Nanobody design against a MobA-like NTP transferase domain

The target was a MobA-like NTP transferase domain-containing protein from Hymenobacteraceae.

Target sequence: MAPTSIIILAAGASSRLGHAKQQLYYQGKTLLQHAIETALGTKAEQVLVVLGANADSLTAQISHYNISLLQNEEWESGMASSIKVGLKAVKDFQSAPTHVLFMLCDQPLITTELLNAMMQAKEQTHKEIVGSSYAGTIGAPMLFDASLLNELMQLSGQEGAKKLLSKYPEKIVAIPFPDAALDIDTQQDYQALQDLEAS

Starting nanobody, numbered sequentially: QVQLQESGGGLVQAGGSLRLSCAASGRISDFDAMGWYRQAPGKERELVATITTEDFTLYADSVRGRFTIARDNAKNTVYLQMNSLNPEDTAVYYCNAMVFDSEEIKVYDYWGQGTQVTVSS

Predicted starting complex, target first:
């Protein structure tokens, strides 16, 4: 069985008032720290974090974790550049085929159980793509078979890994996970997360 | 079109067990996933357990190790075995069926009417 590498895409600038969303706190840790700890709890072979905007301050908070820190100098060009930085590093670290799981740090309710479930579904179904289903669609976290990495390298601009879904409609497994629909983009989203903490 | 009927709810003492059943009007192998959700008074509906057509399962942290989801394609039924119940498990439990339309990249959910589970202390 080919191993799985997790790539946490954390390179984007936040539109929140004066704060990088990666550094918003929840239960005493930043959103990025939660994402890293969730990923490190899995069966994945390795965890890589792609930084861009605010990399120096983010690095200071996360350099102690057992992760590969990657800098995307071209983060302003769009999501595809961050995906490619992560993929290049995976290929450099692994000589054998490696599946790749992309996750974001702005979905704080994603669990280690879900991520392990996605890797297990990959093993059991042999489908090329395993996605999370929520809010009437499929989105991150998403796991891609090793055979698709070169095609992911062809993404450009603002394209994300979701672009490949339309190209491989019969090759997708969807795992329901409605909590992934909470993504932190606004103050209201952050308040909703804090309300869950207080309950 | 798709009809889901829950049964097996009721009143049970803490520490007890219940088995919920969800009968579907069509073949359950035609759904990409089926599952159980619950909604306690004043709270949002939450995922309890899900099972795919390949029998892959996922559980909420709060029920892992206590609840088991299973399906029987021949009976077009999905079950939720609930053991070691506590008062926090009190909720209306809803059966769900999910269809993923891969051509449109869209997810459709179908819901049962719900069955009440009450766990007394």
């Amino acid at each position: 069985m080919a191993p799985t590498s997790i790539i946490i895409l954390a390179a984007g600038a936040s539109s929140r008032l004066g704060h990088a969303k990666q550094q918003l706190y929840y239960q005493g840790k930043t959103l990025l720290q939660h994402a890293i700890e969730t990923a490190l709890g899995t069966k994945a072979e390795q965890v890589l974090v792609v930084l861009g905007a605010n990399a120096d301050s983010l690095t200071a908070q996360i350099s102690h974790y057992n992760i590969s820190l990657l800098q995307n100098e071209e983060w302003e060009s769009g999501m595809a550049s961050s995906i490619k930085v992560g993929l290049k590093a995976v290929k450099d670290f692994q000589s054998a085929p490696t599946h790749v799981l992309f996750m974001l740090c702005d979905q704080p309710l994603i669990t280690t159980e879900l991520l392990n479930a996605m890797m297990q579904a990959k093993e059991q179904t042999h489908k090329e793509i395993v996605g999370s289903s929520y809010a009437g669609t499929i989105g991150a976290p998403m796991l891609f078979d090793a055979s698709l990495l070169n095609e992911l390298m062809q993404l450009s601009g603002q394209e994300g890994a979701k672009k490949l879904l339309s190209k491989y409609p019969e090759k997708i497994v969807a795992i329901p996970f409605p909590d992934a629909a909470l993504d932190i983009d606004t103050q209201q989203d952050y308040q909703a997360l804090q309300d869950l903490e207080a309950s | 079109q798709v009809q889901l009927q829950e049964s097996g709810g009721g009143l049970v003492q803490a520490g007890g067990s219940l088995r919920l059943s969800c009968a579907a009007s069509g073949r359950i192998s035609d759904f990409d996933a089926m599952g159980w959700y619950r909604q306690a008074p004043g709270k949002e509906r939450e995922l309890v357990a899900t099972i795919t057509t390949e029998d892959f399962t996922l559980y909420a942290d709060s029920v892992r190790g206590r609840f088991t989801i299973a399906r029987d394609n021949a009976k077009n039924t999905v079950y939720l075995q609930m053991n070691s119940l506590n008062p926090e498990d009190t909720a209306v439990y809803y059966c769900n069926a999910m269809v993923f339309d891969s051509e449109e990249i869209k997810v459709y959910d179908y819901w049962g009417q719900g069955t009440q589970v009450t766990v007394s202390s």

All structures and changes in binding came from prediction, not measurement.

1. L58F/F100W/S102A changed three contacts. Binder Leu58 (CDR2) lay against target Glu113, Leu114 and Phe177. In CDR3, Phe100 met target Ile138, Ile172 and Ala174, and Ser102 hydrogen-bonded to the backbone of target Pro169. The mutant was predicted to be advantageous and became the template. Phe58 reached target Leu114, Ala117, Ile175 and Phe177, Trp100 covered Ile138, Pro169 and Ile172, and Ala102 still touched Pro169. Fuller hydrophobic packing may have helped, though no replacement was isolated.

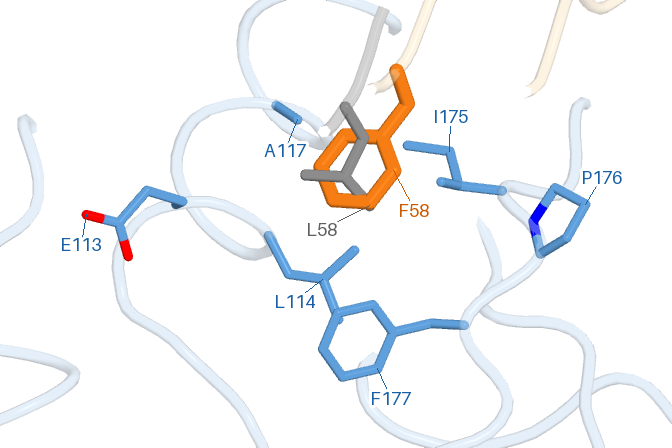
L58F near target Leu114, Ala117, Ile175 and Phe177, with the old side chain gray, the new orange and the target blue. These views use one predicted model apiece and draw its polar contacts as dashes; only those that persist from model to model count as bonds in the text.

2. In T53L/E54K/A102L, binder Thr53 and Glu54 (CDR2) had respectively grazed and rested on target Thr125, while Ala102 had met target Pro169. The mutant came out far behind in the prediction, with no reliable binding arrangement. Charge reversal at 54 or crowding at 102 could have been responsible.

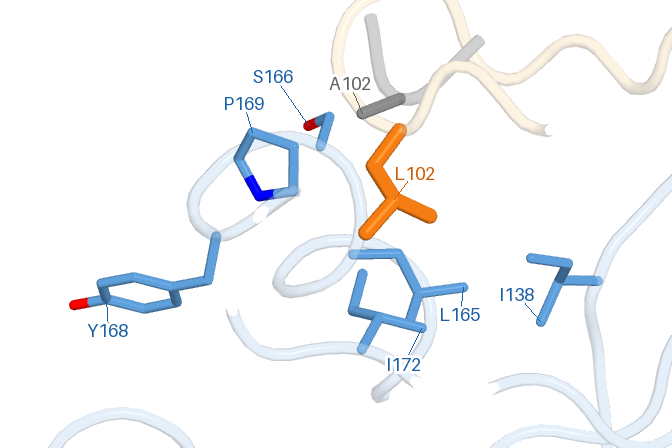
A102L on the template's pose, near target Leu165 and Pro169.

3. F58W/A102L/K106I altered binder Phe58 on the target's Leu114 patch, Ala102 on target Pro169, and Lys106 (CDR3), which brushed target Gly136. A much weaker binder was expected, and its placement was uncertain. A102L had now appeared in two such mutants, suggesting limited room, although tryptophan might also have overfilled position 58.

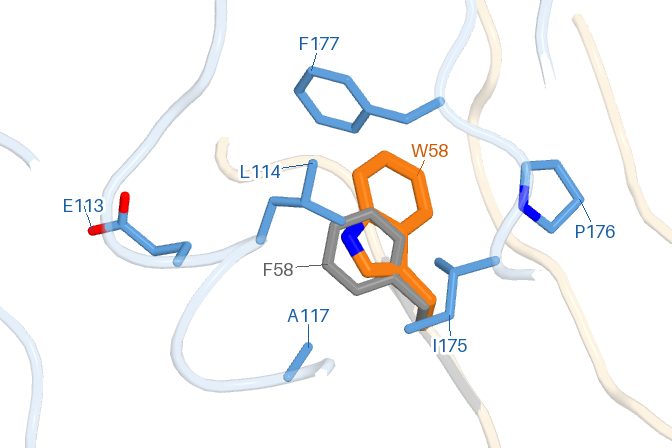
F58W on the template's pose, near target Leu114, Ile175 and Phe177.

4. A33S/F56S put serines in place of binder Ala33 (CDR1), on target Pro176, and Phe56 (CDR2), on target Ala117, Gln120, Ala121, Gln124 and Ile175. The pair was predicted to be severely damaging and gave no dependable pose. Serine probably could not cover the helix face as the ring had.

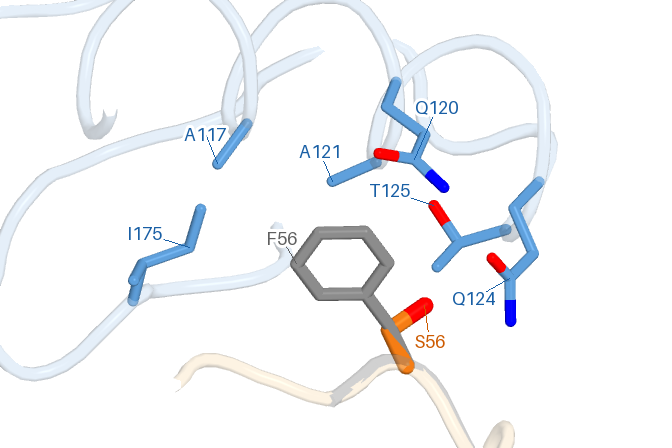
F56S on the template's pose, near target Ala117, Ala121 and Gln124.

5. D32N/I105G replaced binder Asp32 (CDR1), which had no lasting contact, and Ile105 (CDR3), which touched target Leu165 and Ser166 and made a backbone hydrogen bond to Thr137. This mutant came out ahead in the prediction and became the template. Asn32 remained free and Gly105 only skimmed target Gly136 and Thr137, but binder Val107 gained target Ile138. Glycine may have let the loop settle differently, though the contacts did not clearly explain the gain.

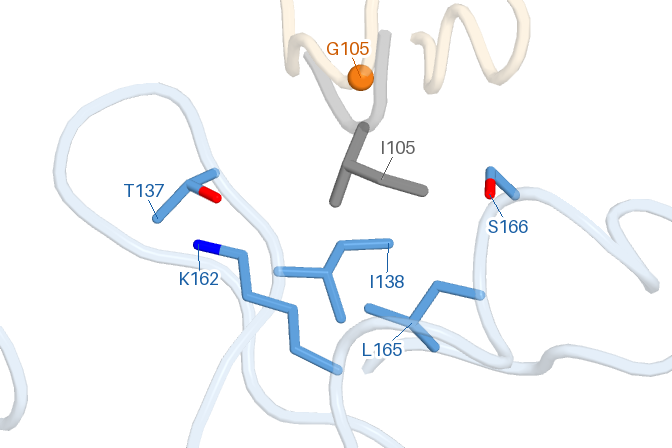
I105G near target Thr137, Leu165 and Ser166.

6. F56M/W100Y exchanged binder Phe56, on the target helix around Ala121, and Trp100, now resting on target Ile138 alone. The mutant was expected to be a far weaker binder. Tyr100 kept its contact, but Met56 held only target Gln120 and Ala121, and binder Val107 lost Ile138. Reduced coverage at 56 was a likely cause.

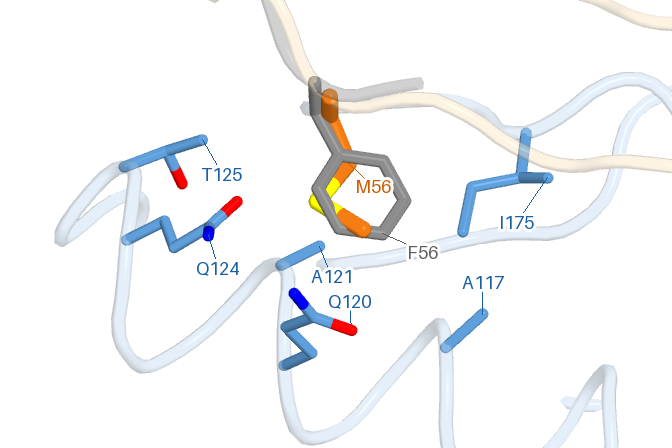
F56M near target Gln120, Ala121 and Ile175.

7. D55G/V99H involved binder Asp55 (CDR2) and Val99 (CDR3), neither in steady contact with the target. The replacements were predicted to be tolerated, and the template stayed. Both new residues also remained off the target, which probably explained the indifference, although binder Val107 lost target Ile138.

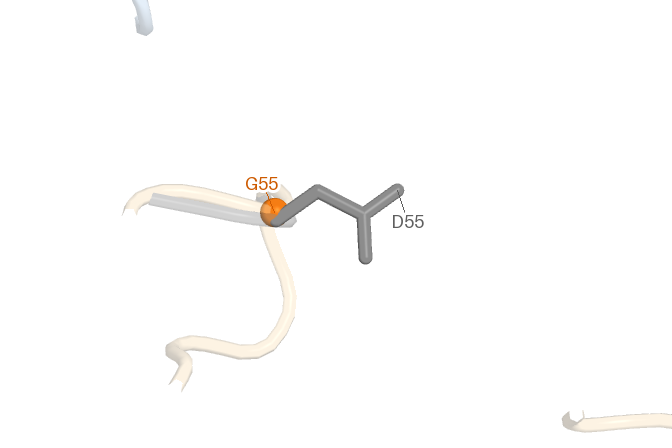
D55G, with no target residue close enough to draw.

8. T52Q/G105L/K106Q changed binder Thr52 (CDR2), which sat on target Val173, along with Gly105 and Lys106, both grazing target Gly136. The prediction put the mutant far behind and could not place it reliably. Glutamine may have been too long for position 52, but the CDR3 replacements could also have contributed.

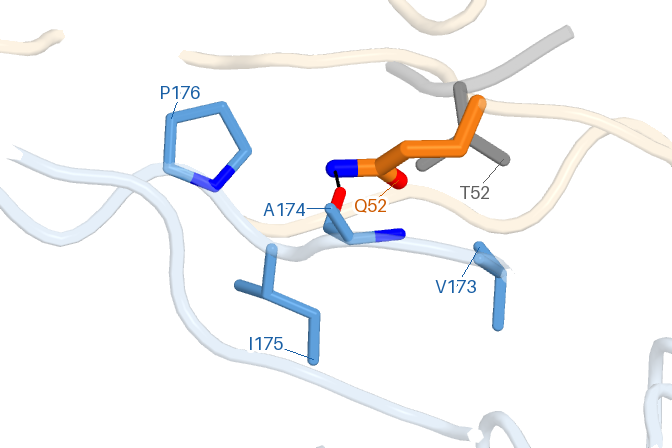
T52Q near target Val173, Ile175 and Pro176.

9. T53L/D55G/E104L replaced binder Thr53, Asp55 and Glu104 (CDR3), none of which consistently touched the target in this template. The mutant came out about level in the prediction and was not adopted. The new residues found no partners, so the added leucines presumably buried nothing useful.

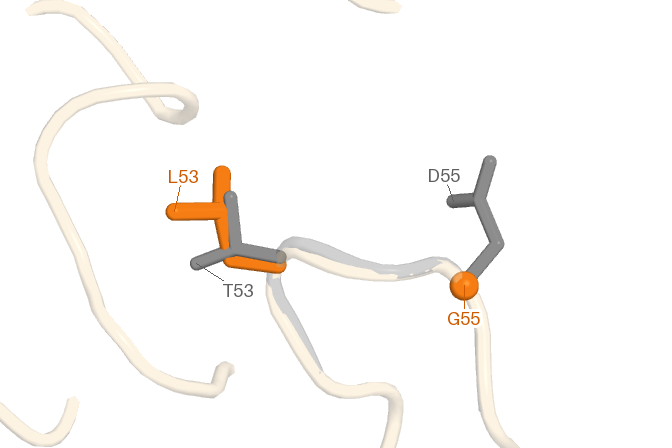
D55G and T53L, with no target residue close enough to draw.

10. F56Y/G105R added a hydroxyl to binder Phe56, on the target helix, and a long cationic side chain at Gly105, beside target Gly136 and Thr137. The combination was predicted to be very damaging. Yet Tyr56 kept the ring's contacts and hydrogen-bonded to target Gln120 and the Ala117 backbone, while Arg105 bonded to Ser166. Binder Val107 lost target Ile138. The new bonds may not have repaid the cost of stripping water from polar groups.

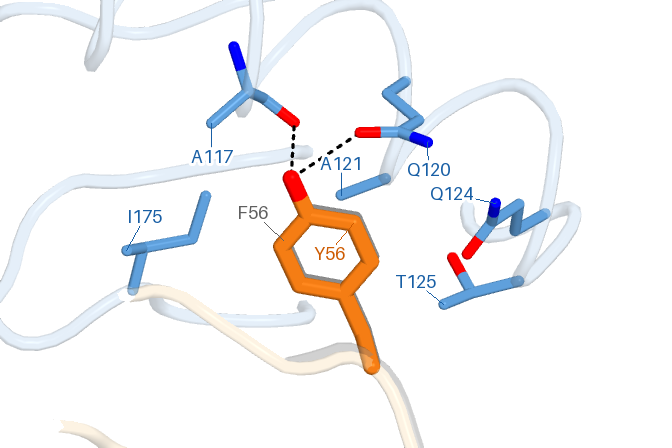
F56Y near target Ala117, Gln120 and Gln124.

11. T52G/F56L/V107F altered binder Thr52 on target Val173, Phe56 on the target helix, and Val107 (CDR3), which lay along target Gly136, Thr137 and Ile138 with a backbone-to-backbone hydrogen bond to Gly136. A far weaker binder was expected, with no convincing pose. Lost CDR2 packing and crowding at 107 were both plausible causes.

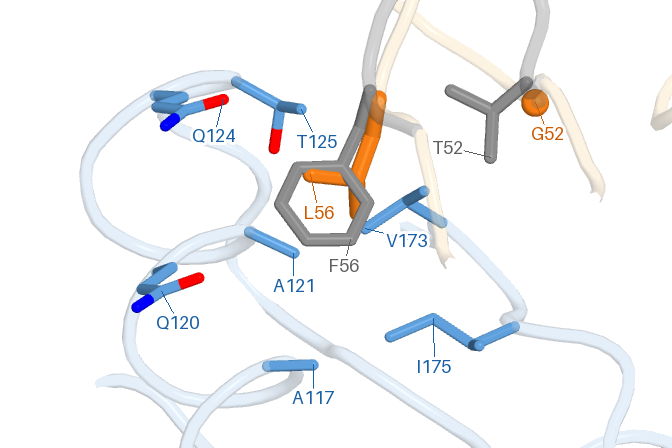
F56L and T52G on the template's pose, near target Ala121, Val173 and Ile175.

12. In F58R/M98W, binder Phe58 had covered the target's Leu114 patch, while Met98 (CDR3) had lightly touched target Ser133, Ala174 and Pro176. The mutant fell far behind in the prediction, its position unresolved. Arginine probably suited the hydrophobic patch poorly, and tryptophan may have lacked room.

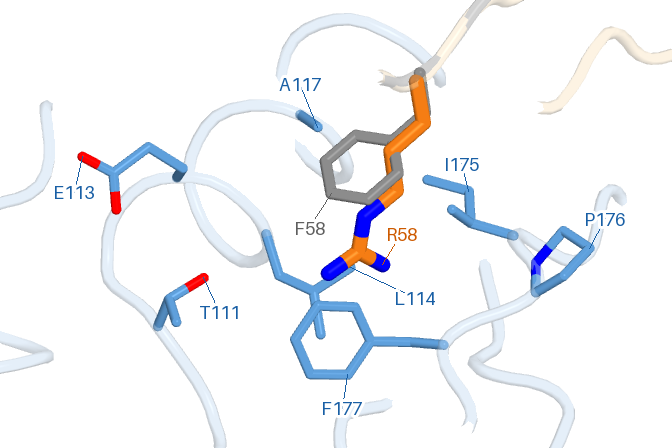
F58R on the template's pose, near target Glu113, Leu114 and Phe177.

13. E54Q/F56Y/F58Y neutralized binder Glu54, which in this template formed a salt bridge with target Lys127 and touched Thr125 and Val173. It also added hydroxyls to the rings of Phe56 and Phe58, which flanked target Ile175. These replacements were predicted to be highly damaging, leaving no trustworthy pose. Losing the charge pair or burying the hydroxyls might have been costly.

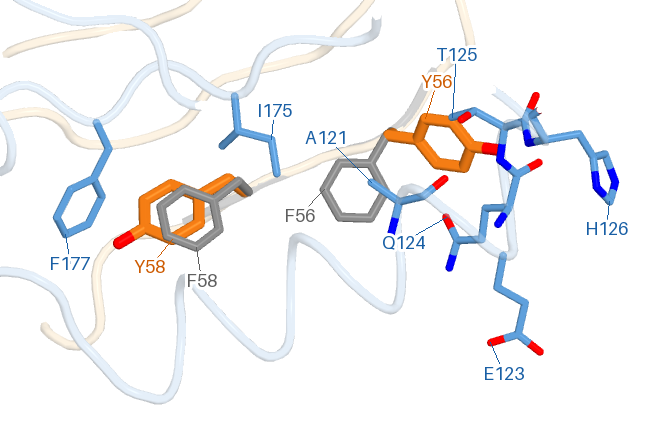
F56Y and F58Y on the template's pose, near target Gln124, Ile175 and Phe177.

14. F56Y/G105E again changed binder Phe56 on the target helix, now with an acid replacing Gly105 near target Thr137. The mutant was expected to be a much weaker binder. Tyr56 bonded as in mutant 10, Glu105 hydrogen-bonded to target Ser166, and binder Ala102 also reached Ser166. Opposite charges at 105 had fared alike, casting suspicion on the shared tyrosine without isolating it.

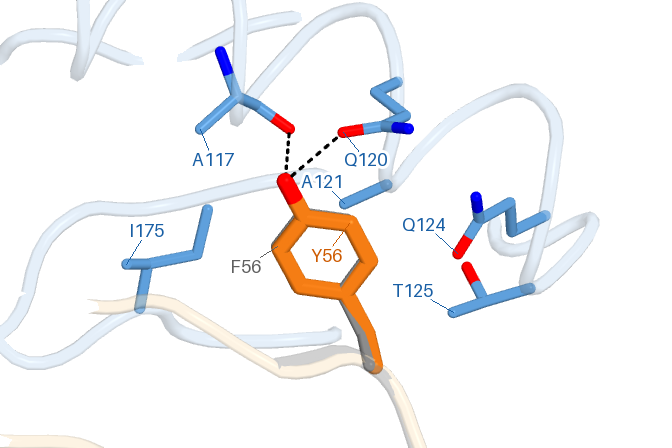
F56Y near target Ala117, Gln120 and Ala121.

15. A33V/E54H/K106L replaced binder Ala33 on target Pro176, Glu54 opposite target Lys127, and Lys106 at the edge of target Gly136. The mutant came out far behind in the prediction and could not be positioned with confidence. As in mutants 2 and 13, the acid at 54 was gone, though valine might also have crowded the proline.

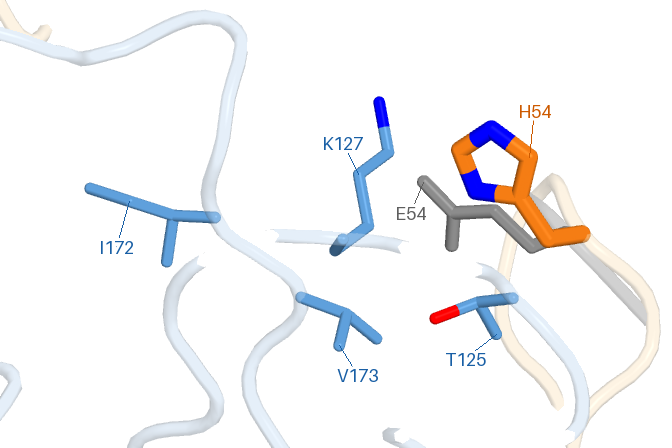
E54H on the template's pose, near target Thr125, Lys127 and Val173.

16. F56L/F58S/G105S changed both binder rings around target Ile175, plus Gly105 near target Thr137. The set was predicted to be strongly damaging, and no clear binding mode emerged. The smaller side chains at 56 and 58 probably left much of the hydrophobic surface uncovered.

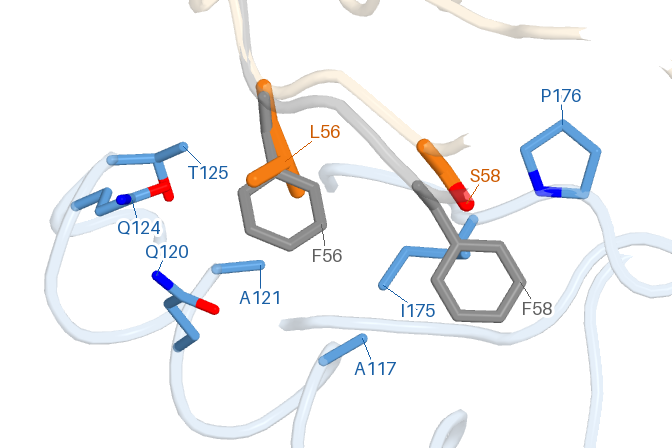
F56L and F58S near target Ala117, Ala121 and Ile175.

17. W100V/G105H shrank binder Trp100, on target Ile138, and enlarged Gly105, which skimmed target Gly136 and Thr137. The pair was predicted to be tolerated, and the template remained. Val100 still met target Ile138. His105 hydrogen-bonded through its backbone to target Thr137 and Ile138, bonded to the Lys162 backbone, and touched Lys162 and Leu165. Binder Val107 gained target Ser133, while Ala33 lost Pro176. Gains may have offset losses, but neither tryptophan nor glycine appeared indispensable.

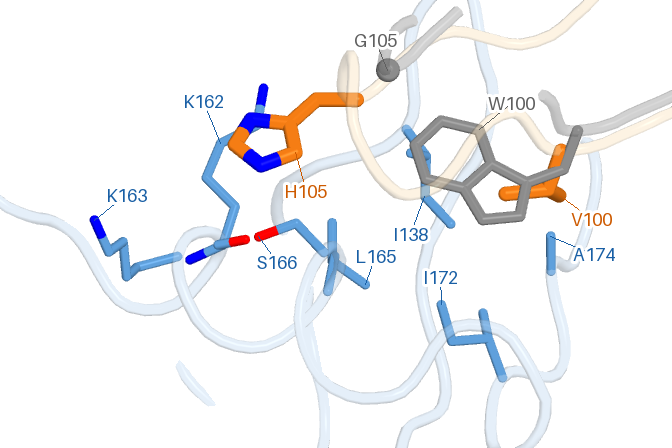
G105H and W100V near target Ile138, Lys162 and Leu165.

18. T50E/F56N replaced binder Thr50 (CDR2), on target Pro176, and Phe56, on the target helix. A far weaker binder was expected, and the pose was uncertain. A charge against proline and a small amide in place of the ring probably both matched these surfaces badly.

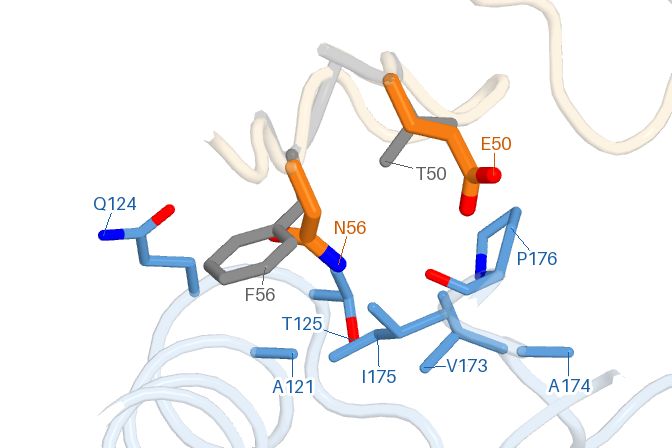
F56N and T50E on the template's pose, near target Ala121, Ile175 and Pro176.

The best design was mutant 5, carrying D32N/L58F/F100W/S102A/I105G. It came out far ahead of the start in the prediction, with a confidently modelled interface.

Final sequence: QVQLQESGGGLVQAGGSLRLSCAASGRISDFNAMGWYRQAPGKERELVATITTEDFTFYADSVRGRFTIARDNAKNTVYLQMNSLNPEDTAVYYCNAMVWDAEEGKVYDYWGQGTQVTVSS

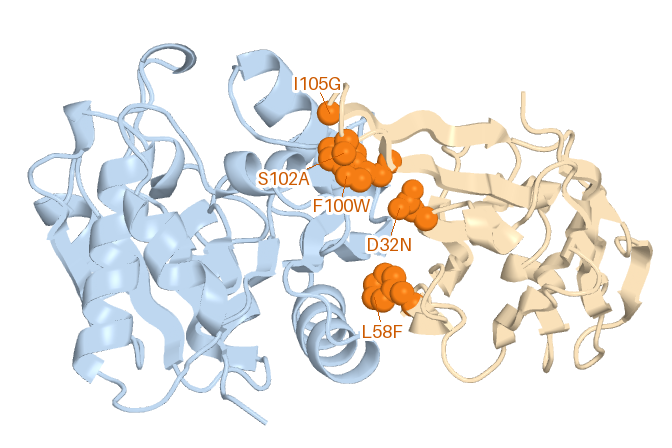
The whole final complex, with the target pale blue, the binder pale orange and side chains that differ from the start as orange spheres.

The predictions favored phenylalanine at binder positions 56 and 58, covering the target helix from Leu114 to Gln124 and the neighboring Ile175 and Phe177. Every mutant that replaced either ring fell far behind, although none changed just one residue. Compact binder residues at 33, 50, 52 and 102 suited target Pro176, Val173 and Pro169, and an acid at 54 suited target Lys127. Framework Tyr37 and Leu47 covered target Pro178 but were never varied.

In CDR3, the predictions favored a hydrophobic residue at 100 against target Ile138, with Val107 holding its backbone bond to target Gly136. Position 105 accepted glycine or, alongside Val100, histidine. Replacements at binder positions 53, 55, 99 and 104 brought no gain. The predictions argued against shrinking the two CDR2 rings or making them polar, enlarging the compact contact residues, and giving up the salt bridge.